# Design review: a minibinder against a Peribacillus HicB family antitoxin

Target sequence: MPIYQFYALIEPRDDSFFVKFPDIESCFTEGTTLSEAVNLAEETLGVYLSFCEDERAEIPKASPLNQMEVIQGTSLVLVQVNTDHFKGRT

Starting binder sequence: SSEERFLRAARRYLEEVRRRNPRLGRVVEEVMREYGITEDQMAIMLLIASAALEMGIDVEIYPVDMPPESYERFGEASRRVQEAMRRERRRQ

In silico complex, binder last:
């Protein structure tokens, strides 16, 4: 129940790495380094989903990999979070 | 382009792995051969895996220009490469 997996799309930019979750329109972030972007992807997803749990809001449905659009210049990364690790961070 | 700069950084990282970490380099070559992964795909996979390892995050990595029929193969490759990277980190 508290463990979720969602695909993040990582797009290199001139001075940063943009990250979005295709299945969660409001869930996106940007890091100035790749390491920061990967960390923020996990943190942003975990905080978002933990908030959904706390508010008893509808949790978005994760699409399987074969439904993801391949976008040139980007990479897909399957991010796993345990929302128990993010309780109290909001 | 930003894509070209990212790929160049990834290529440099792969070259550094080959030069400075022979054990990891052997796993990389075996995975590329076994799973039919191109040099550029492996380079990107390694660079993102390195970032994830630095942050203590487990991920599956699917580099650019990967056709959908390759997805299962890439998931396995990603796990093998990341396990090898974790192993080498513990040795250091």
């Amino acid at each position: 129940m508290p463990i979720y997996q969602f695909y993040a799309l990582i797009e290199p930019r001139d001075d940063s790495f943009f990250v979005k979750f295709p299945d969660i329109e409001s869930c996106f972030t940007e890091g100035t380094t790749l390491s920061e972007a990967v960390n923020l992807a996990e943190e942003t997803l975990g905080v978002y989903l933990s908030f959904c749990e706390d508010e008893r809001a509808e949790i978005p449905k994760a699409s399987p990999l074969n439904q993801m659009e391949v976008i040139q210049g980007t990479s897909l990364v399957l991010v796993q979070v345990n929302t128990d690790h993010f309780k109290g961070r909001t | 382009s930003s894509e070209e700069r990212f790929l160049r950084a990834a290529r440099r990282y792969l070259e550094e792995v080959r030069r400075r970490n022979p054990r990891l380099g052997r796993v990389v070559e075996e995975v590329m051969r076994e799973y039919g992964i191109t040099e550029d795909q492996m380079a990107i996979m390694l660079l993102i895996a390195s970032a994830a390892l630095e942050m203590g995050i487990d991920v599956e990595i699917y580099p650019v220009d990967m056709p959908p029929e390759s997805y299962e193969r890439f998931g396995e490759a990603s796990r093998r490469v990341q396990e090898a990277m974790r192993r080498e980190r513990r040795r250091q």

The target was a HicB family antitoxin from a type II toxin-antitoxin system of Peribacillus, and the binder was a 92-residue minibinder. All structures and binding outcomes here are predictions, with no experimental measurements behind them.

In the starting model, the site had three main parts. The binder's first helix lay against target P12, R13, D14 and F17. Its third helix and the following loop covered the target helix bearing L34, S35, V38, N39 and E42. Its first strand paired with the target strand from L76 to L78, while nearby binder Y71 rested on target L65 and N66.

## A to I at position 51

Changing A to I at position 51 gave a far worse predicted binder. Binder A51, in the third helix, had sat against target L34 and S35, whereas the mutant could not be placed on the target with confidence. The likely reason was that the two helices met too closely to admit a larger, branched side chain. The starting sequence remained the working design.

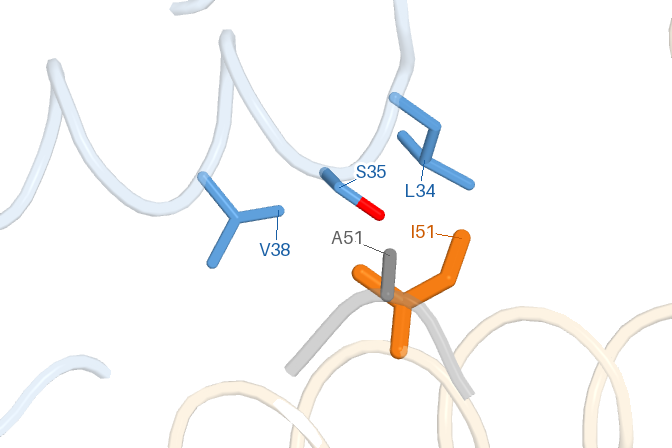
A to I at binder position 51 beside target L34, S35 and V38, with the old side chain in gray, the new one in orange and target residues in blue. Throughout, dashed lines are the polar contacts of just the one model drawn; only those that persist from model to model count as bonds in the text.

## M to E at position 55

The mutant with M to E at position 55 was classified by prediction as affinity-enhancing. Binder E55 lay against target S35 and N39, just as methionine had, so no new contact accounted for the gain. Both partners are polar, and a carboxylate may have suited them better than a hydrophobic side chain. E55 entered the working design.

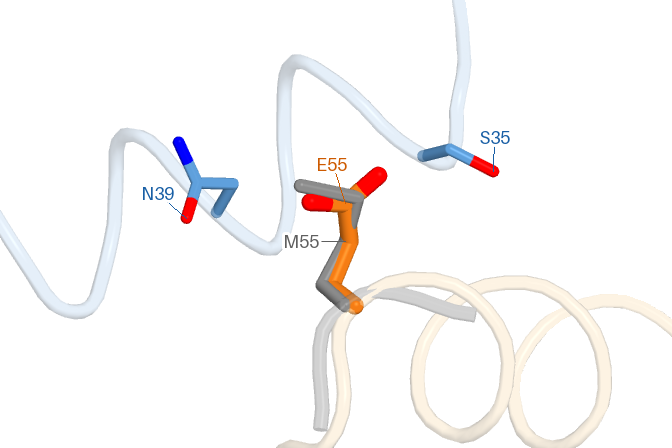
M to E at binder position 55, with target S35 and N39.

## Y to I at position 62

With Y to I at position 62 swapped in, the binder ended up weaker in the model. This strand residue kept its backbone hydrogen bond to target L76 and its packing against L65 and L76, but no longer reached target Y7. Isoleucine favors strands, yet it probably covered this patch less fully than the aromatic ring. Y62 was retained.

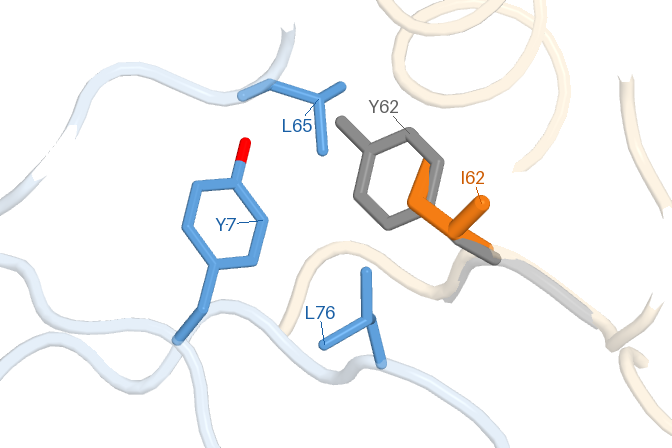
Y to I at binder position 62, with target Y7, L65 and L76.

## D to N at position 58

When D to N at position 58 was evaluated, the result was a looser predicted binder than the working design. Either loop residue only grazed target L78, and binder V64 even gained a contact with target S75, so the contacts did not explain the decline. Since the two side chains are similar in shape, the loss of negative charge may have mattered. D58 stayed.

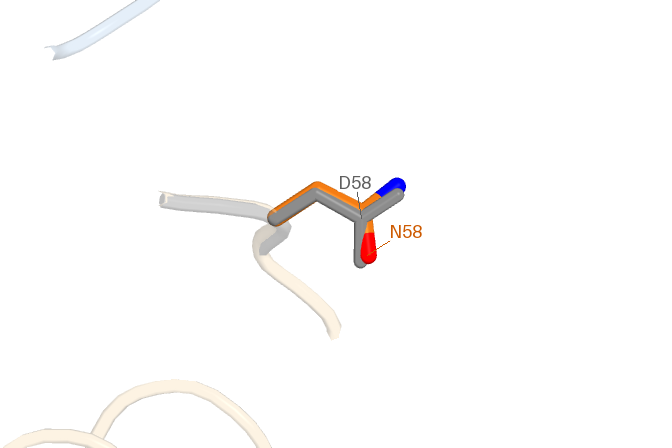
D to N at binder position 58, with no target residue near enough to be drawn.

## E to Y at position 60

Predicted affinity after E to Y at position 60 fell sharply relative to the working design. Like glutamate, tyrosine lay against target L78 and shared a backbone hydrogen bond with it. The losses came farther along the binder, where Y62 stopped packing against target L76 and V64 lost target G73. The bulky ring may have shifted how the whole segment sat, and the mutation was dropped.

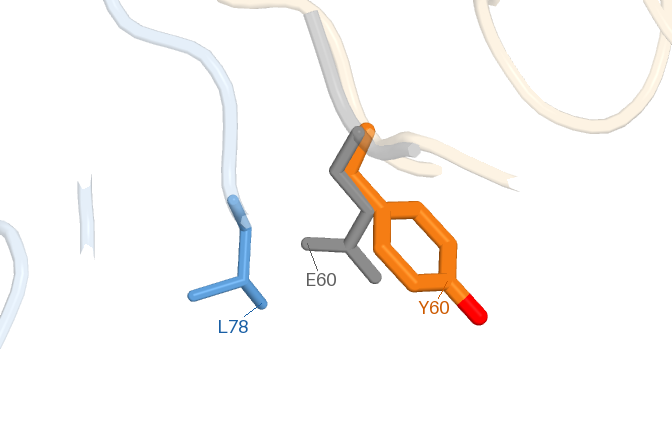
E to Y at binder position 60, with target L78.

## S to D at position 2

The variant with S to D at position 2 underperformed the working design in computed binding. Binder S2 had rested against target R13 and hydrogen-bonded to both the backbone and the side chain of target D14. Aspartate kept the packing and the backbone bond but lost the side-chain bond, instead placing a negative charge beside that of D14. Trading a hydrogen bond for repulsion was the likely cost, and S2 was kept.

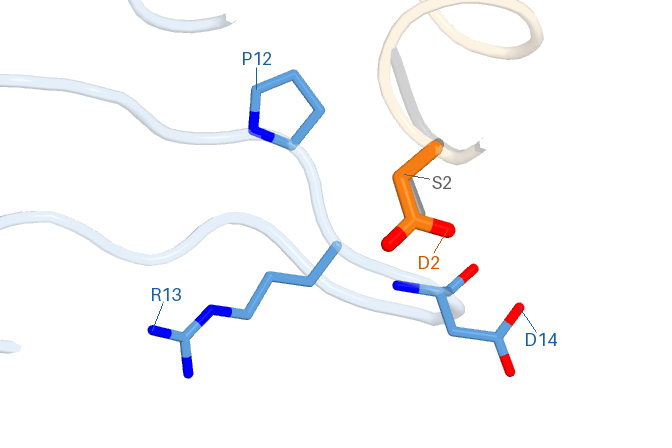
S to D at binder position 2, with target P12, R13 and D14.

## M to V at position 66

Changing M to V at position 66 gave a better predicted binder. Neither residue did more than brush target V70, but the neighbors in the binder loop gained contacts. Binder V64 formed a hydrogen bond from its backbone to target S75, while binder D65 settled against target Q72 and hydrogen-bonded to the backbone of G73. The shorter, branched valine probably acted indirectly, favoring a loop shape that fitted the target. V66 joined E55 in the working design.

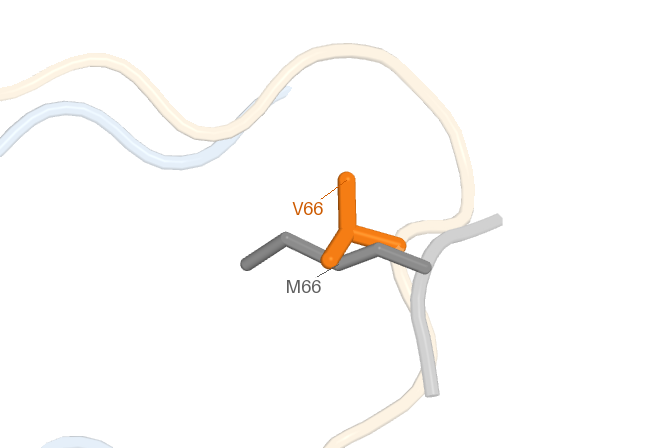
M to V at binder position 66, with no target residue close enough to appear.

## R to Y at position 5

The mutant with R to Y at position 5 was classified as roughly affinity-neutral in the prediction. Binder R5 had formed a salt bridge with target D14, whereas tyrosine found no lasting partner. Binder Y71 also lost its contact with target N66. The salt bridge apparently contributed little, as often happens when water competes for surface charges. The working design kept R5.

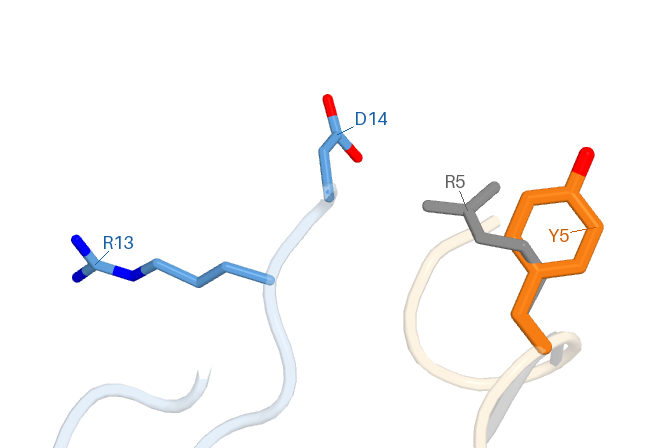
R to Y at binder position 5, with target R13 and D14.

## I to V at position 61

Swapping I to V at position 61 left the binder with weaker predicted binding. Both versions of this strand residue made only glancing contact with target L76, so the interface offered no clear explanation. The extra carbon of isoleucine may have helped support the strand within the binder's own fold. I61 was retained.

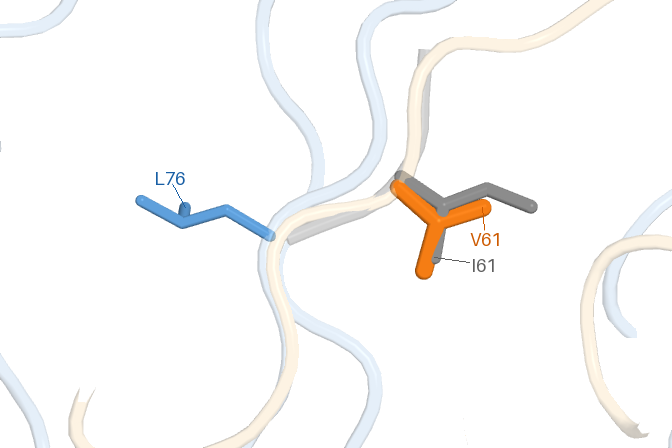
I to V at binder position 61, with target L76.

## D to S at position 65

Evaluation of D to S at position 65 gave a binder expected to hold the target more loosely than the working design. Binder D65 had packed against target Q72 and hydrogen-bonded to the backbone of G73. Serine did neither and merely skimmed target V70. This supported the idea that the loop contacts that arrived with binder V66 were useful, and D65 stayed.

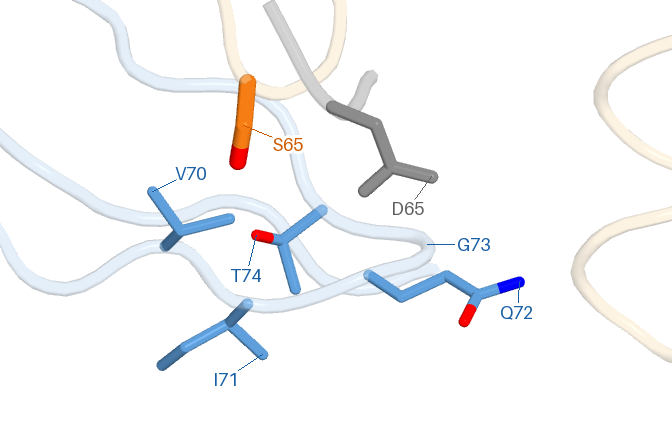
D to S at binder position 65, with target V70, I71, Q72, G73 and T74.

## I to W at position 48

Following I to W at position 48, modelled affinity dropped far below that of the working design. There, binder I48 in the third helix made only light contact with target L34, S75 and V77. Tryptophan pressed against target I10, F17, L34, V38 and S75, and hydrogen-bonded to S75.

Elsewhere, however, binder A51 lost target S35, binder I57 lost target N39, and binder V64 lost its hydrogen bond to target S75. The large ring may have acted as a wedge, gaining local contacts at the expense of the surrounding fit. The mutation was not carried forward.

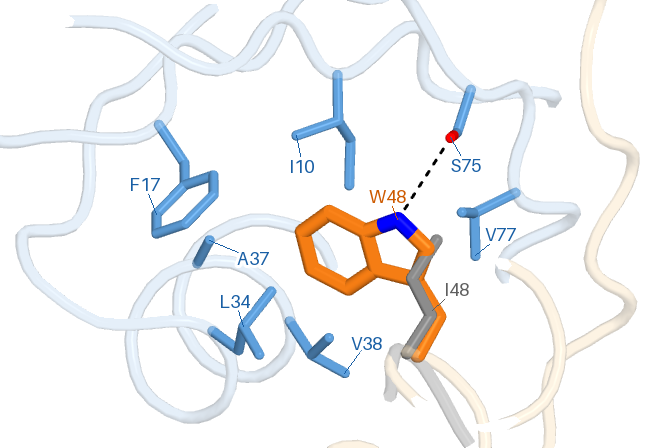
I to W at binder position 48, with target I10, F17, L34, A37, V38, S75 and V77.

## R to Q at position 5

The variant with R to Q at position 5 roughly paralleled the working design in predicted binding. Glutamine reduced the salt bridge with target D14 to a faint contact, while binder Y71 gained target L76 and lost N66. Together with the tyrosine mutant, this suggested that the positive charge at position 5 was dispensable. With no clear gain, R5 remained.

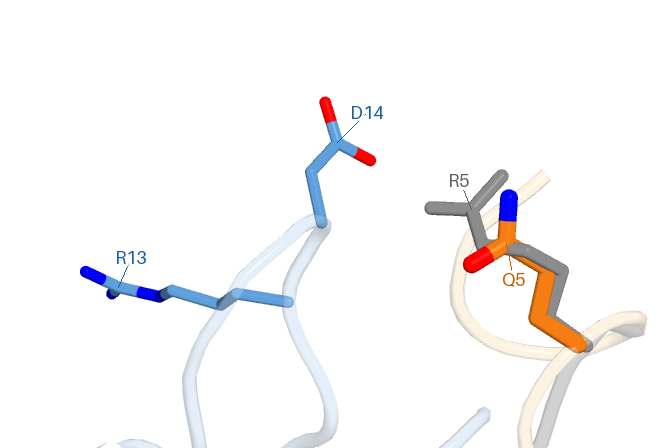
R to Q at binder position 5, with target R13 and D14.

## I to V at position 57

Changing I to V at position 57 produced a better binder in the prediction. Binder I57, in the loop leading into the strand, had lain against target V38, N39 and E42. Valine kept V38 and E42 but gave up N39, and neighboring binder D58 gained a backbone-to-backbone hydrogen bond with target Q80. The smaller side chain plausibly let the loop settle and extend the strand pairing. V57 was added to the working design.

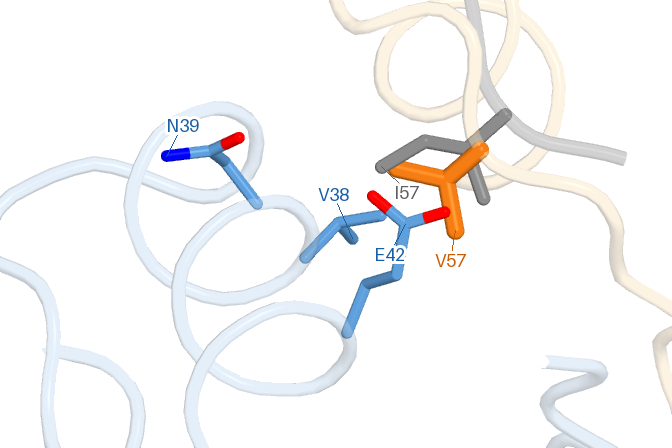
I to V at binder position 57, with target V38, N39 and E42.

## I to T at position 48

The mutant with I to T at position 48 was predicted to be strongly affinity-reducing. Threonine replaced the light contacts with target L34, S75 and V77 with a hydrogen bond to S75. Binder V59 moved from target V77 to V79, binder I61 picked up target V77, and binder S2 gained target P12. Meanwhile, binder D58 lost its backbone bond to target Q80, and binder V64 lost target G73.

These changes suggested that the paired strand had slipped. Both a larger residue and a smaller, polar one had fared far worse despite bonding to target S75, so the position seemed to need a hydrophobic side chain of about isoleucine's size. I48 was kept.

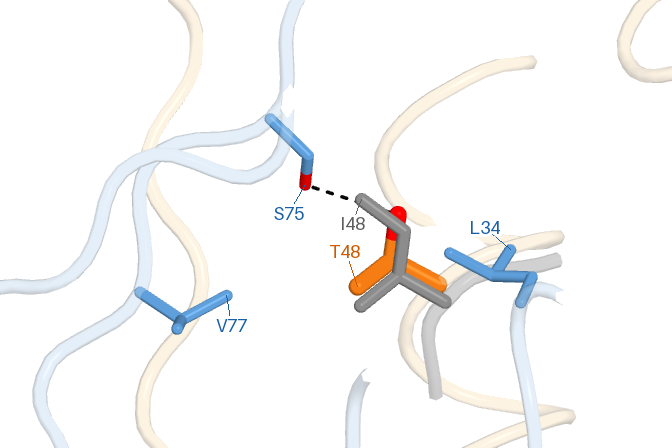
I to T at binder position 48, with target L34, S75 and V77.

## Y to Q at position 71

With Y to Q at position 71 swapped in, the binder came out weaker by prediction. Glutamine, in the fourth helix, still rested on target L65. Binder D58 added packing and a hydrogen bond with target Q80, and binder Y62 made a contact with target Y7 that the working design by then lacked. The contacts therefore did not explain the loss, although an aromatic ring may have shielded the target leucine better than a polar amide. Y71 stayed.

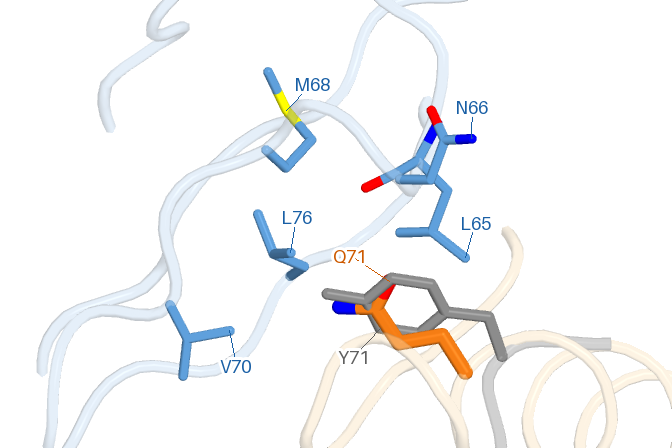
Y to Q at binder position 71, with target L65, N66, M68, V70 and L76.

## D to E at position 58

When D to E at position 58 was evaluated, the mutant was predicted to bind about as tightly as the working design. The backbone hydrogen bond with target Q80 survived the longer side chain. Tolerance of glutamate but not asparagine was consistent with a preference for negative charge, though the two were tried in different working designs. D58 was retained.

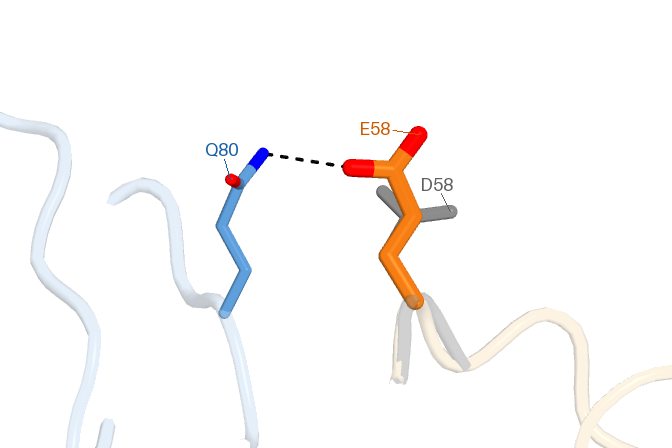
D to E at binder position 58, with target Q80.

## The design with E55, V57 and V66

The best design combined M to E at position 55, M to V at position 66 and I to V at position 57. It was predicted to be a far better binder than the starting design, and its interface was modelled with confidence.

Final binder sequence: SSEERFLRAARRYLEEVRRRNPRLGRVVEEVMREYGITEDQMAIMLLIASAALEEGVDVEIYPVDVPPESYERFGEASRRVQEAMRRERRRQ

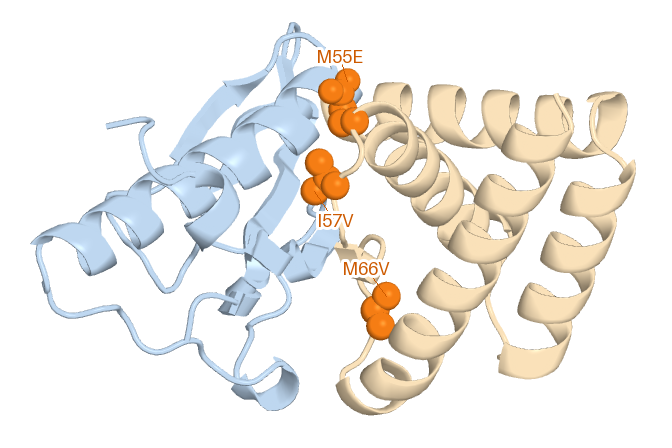
The whole final complex, with the target in pale blue, the binder in pale orange and the side chains that differ from the start as orange spheres.

## What this target wants from a binder

The predictions favored backbone pairing along the target strand, joining binder D58, E60 and Y62 to target Q80, L78 and L76, respectively. Side chains mattered even where the local backbone bond held. The preferred binder residues were an acid at 58, glutamate over tyrosine at 60, isoleucine over valine at 61 and tyrosine over isoleucine at 62. Beyond the strand, binder V66 appeared to position D65 against target Q72 and G73, and aromatic binder Y71 was favored over glutamine beside target L65.

Against the target helix, the predictions favored a close fit with modest side chains. That meant a mid-sized hydrophobic residue at binder position 48, a small alanine at 51, glutamate at 55 facing polar target S35 and N39, and a compact valine at 57. In the binder's first helix, the S2 hydroxyl suited target D14, while R5 was replaceable. Binder F6 covered target P12, F17 and L34, but like binder L47, E54 and V59 it was never mutated, so its contribution remained untested.

The changes most disfavored by the predictions were added bulk at binder positions 48, 51 and 60 and a small polar residue at 48. An acid at binder position 2, beside target D14, was also disfavored. Extra contacts alone were a poor guide to predicted binding, and two of the gains came from smaller side chains that seemed to help their neighbors meet the target.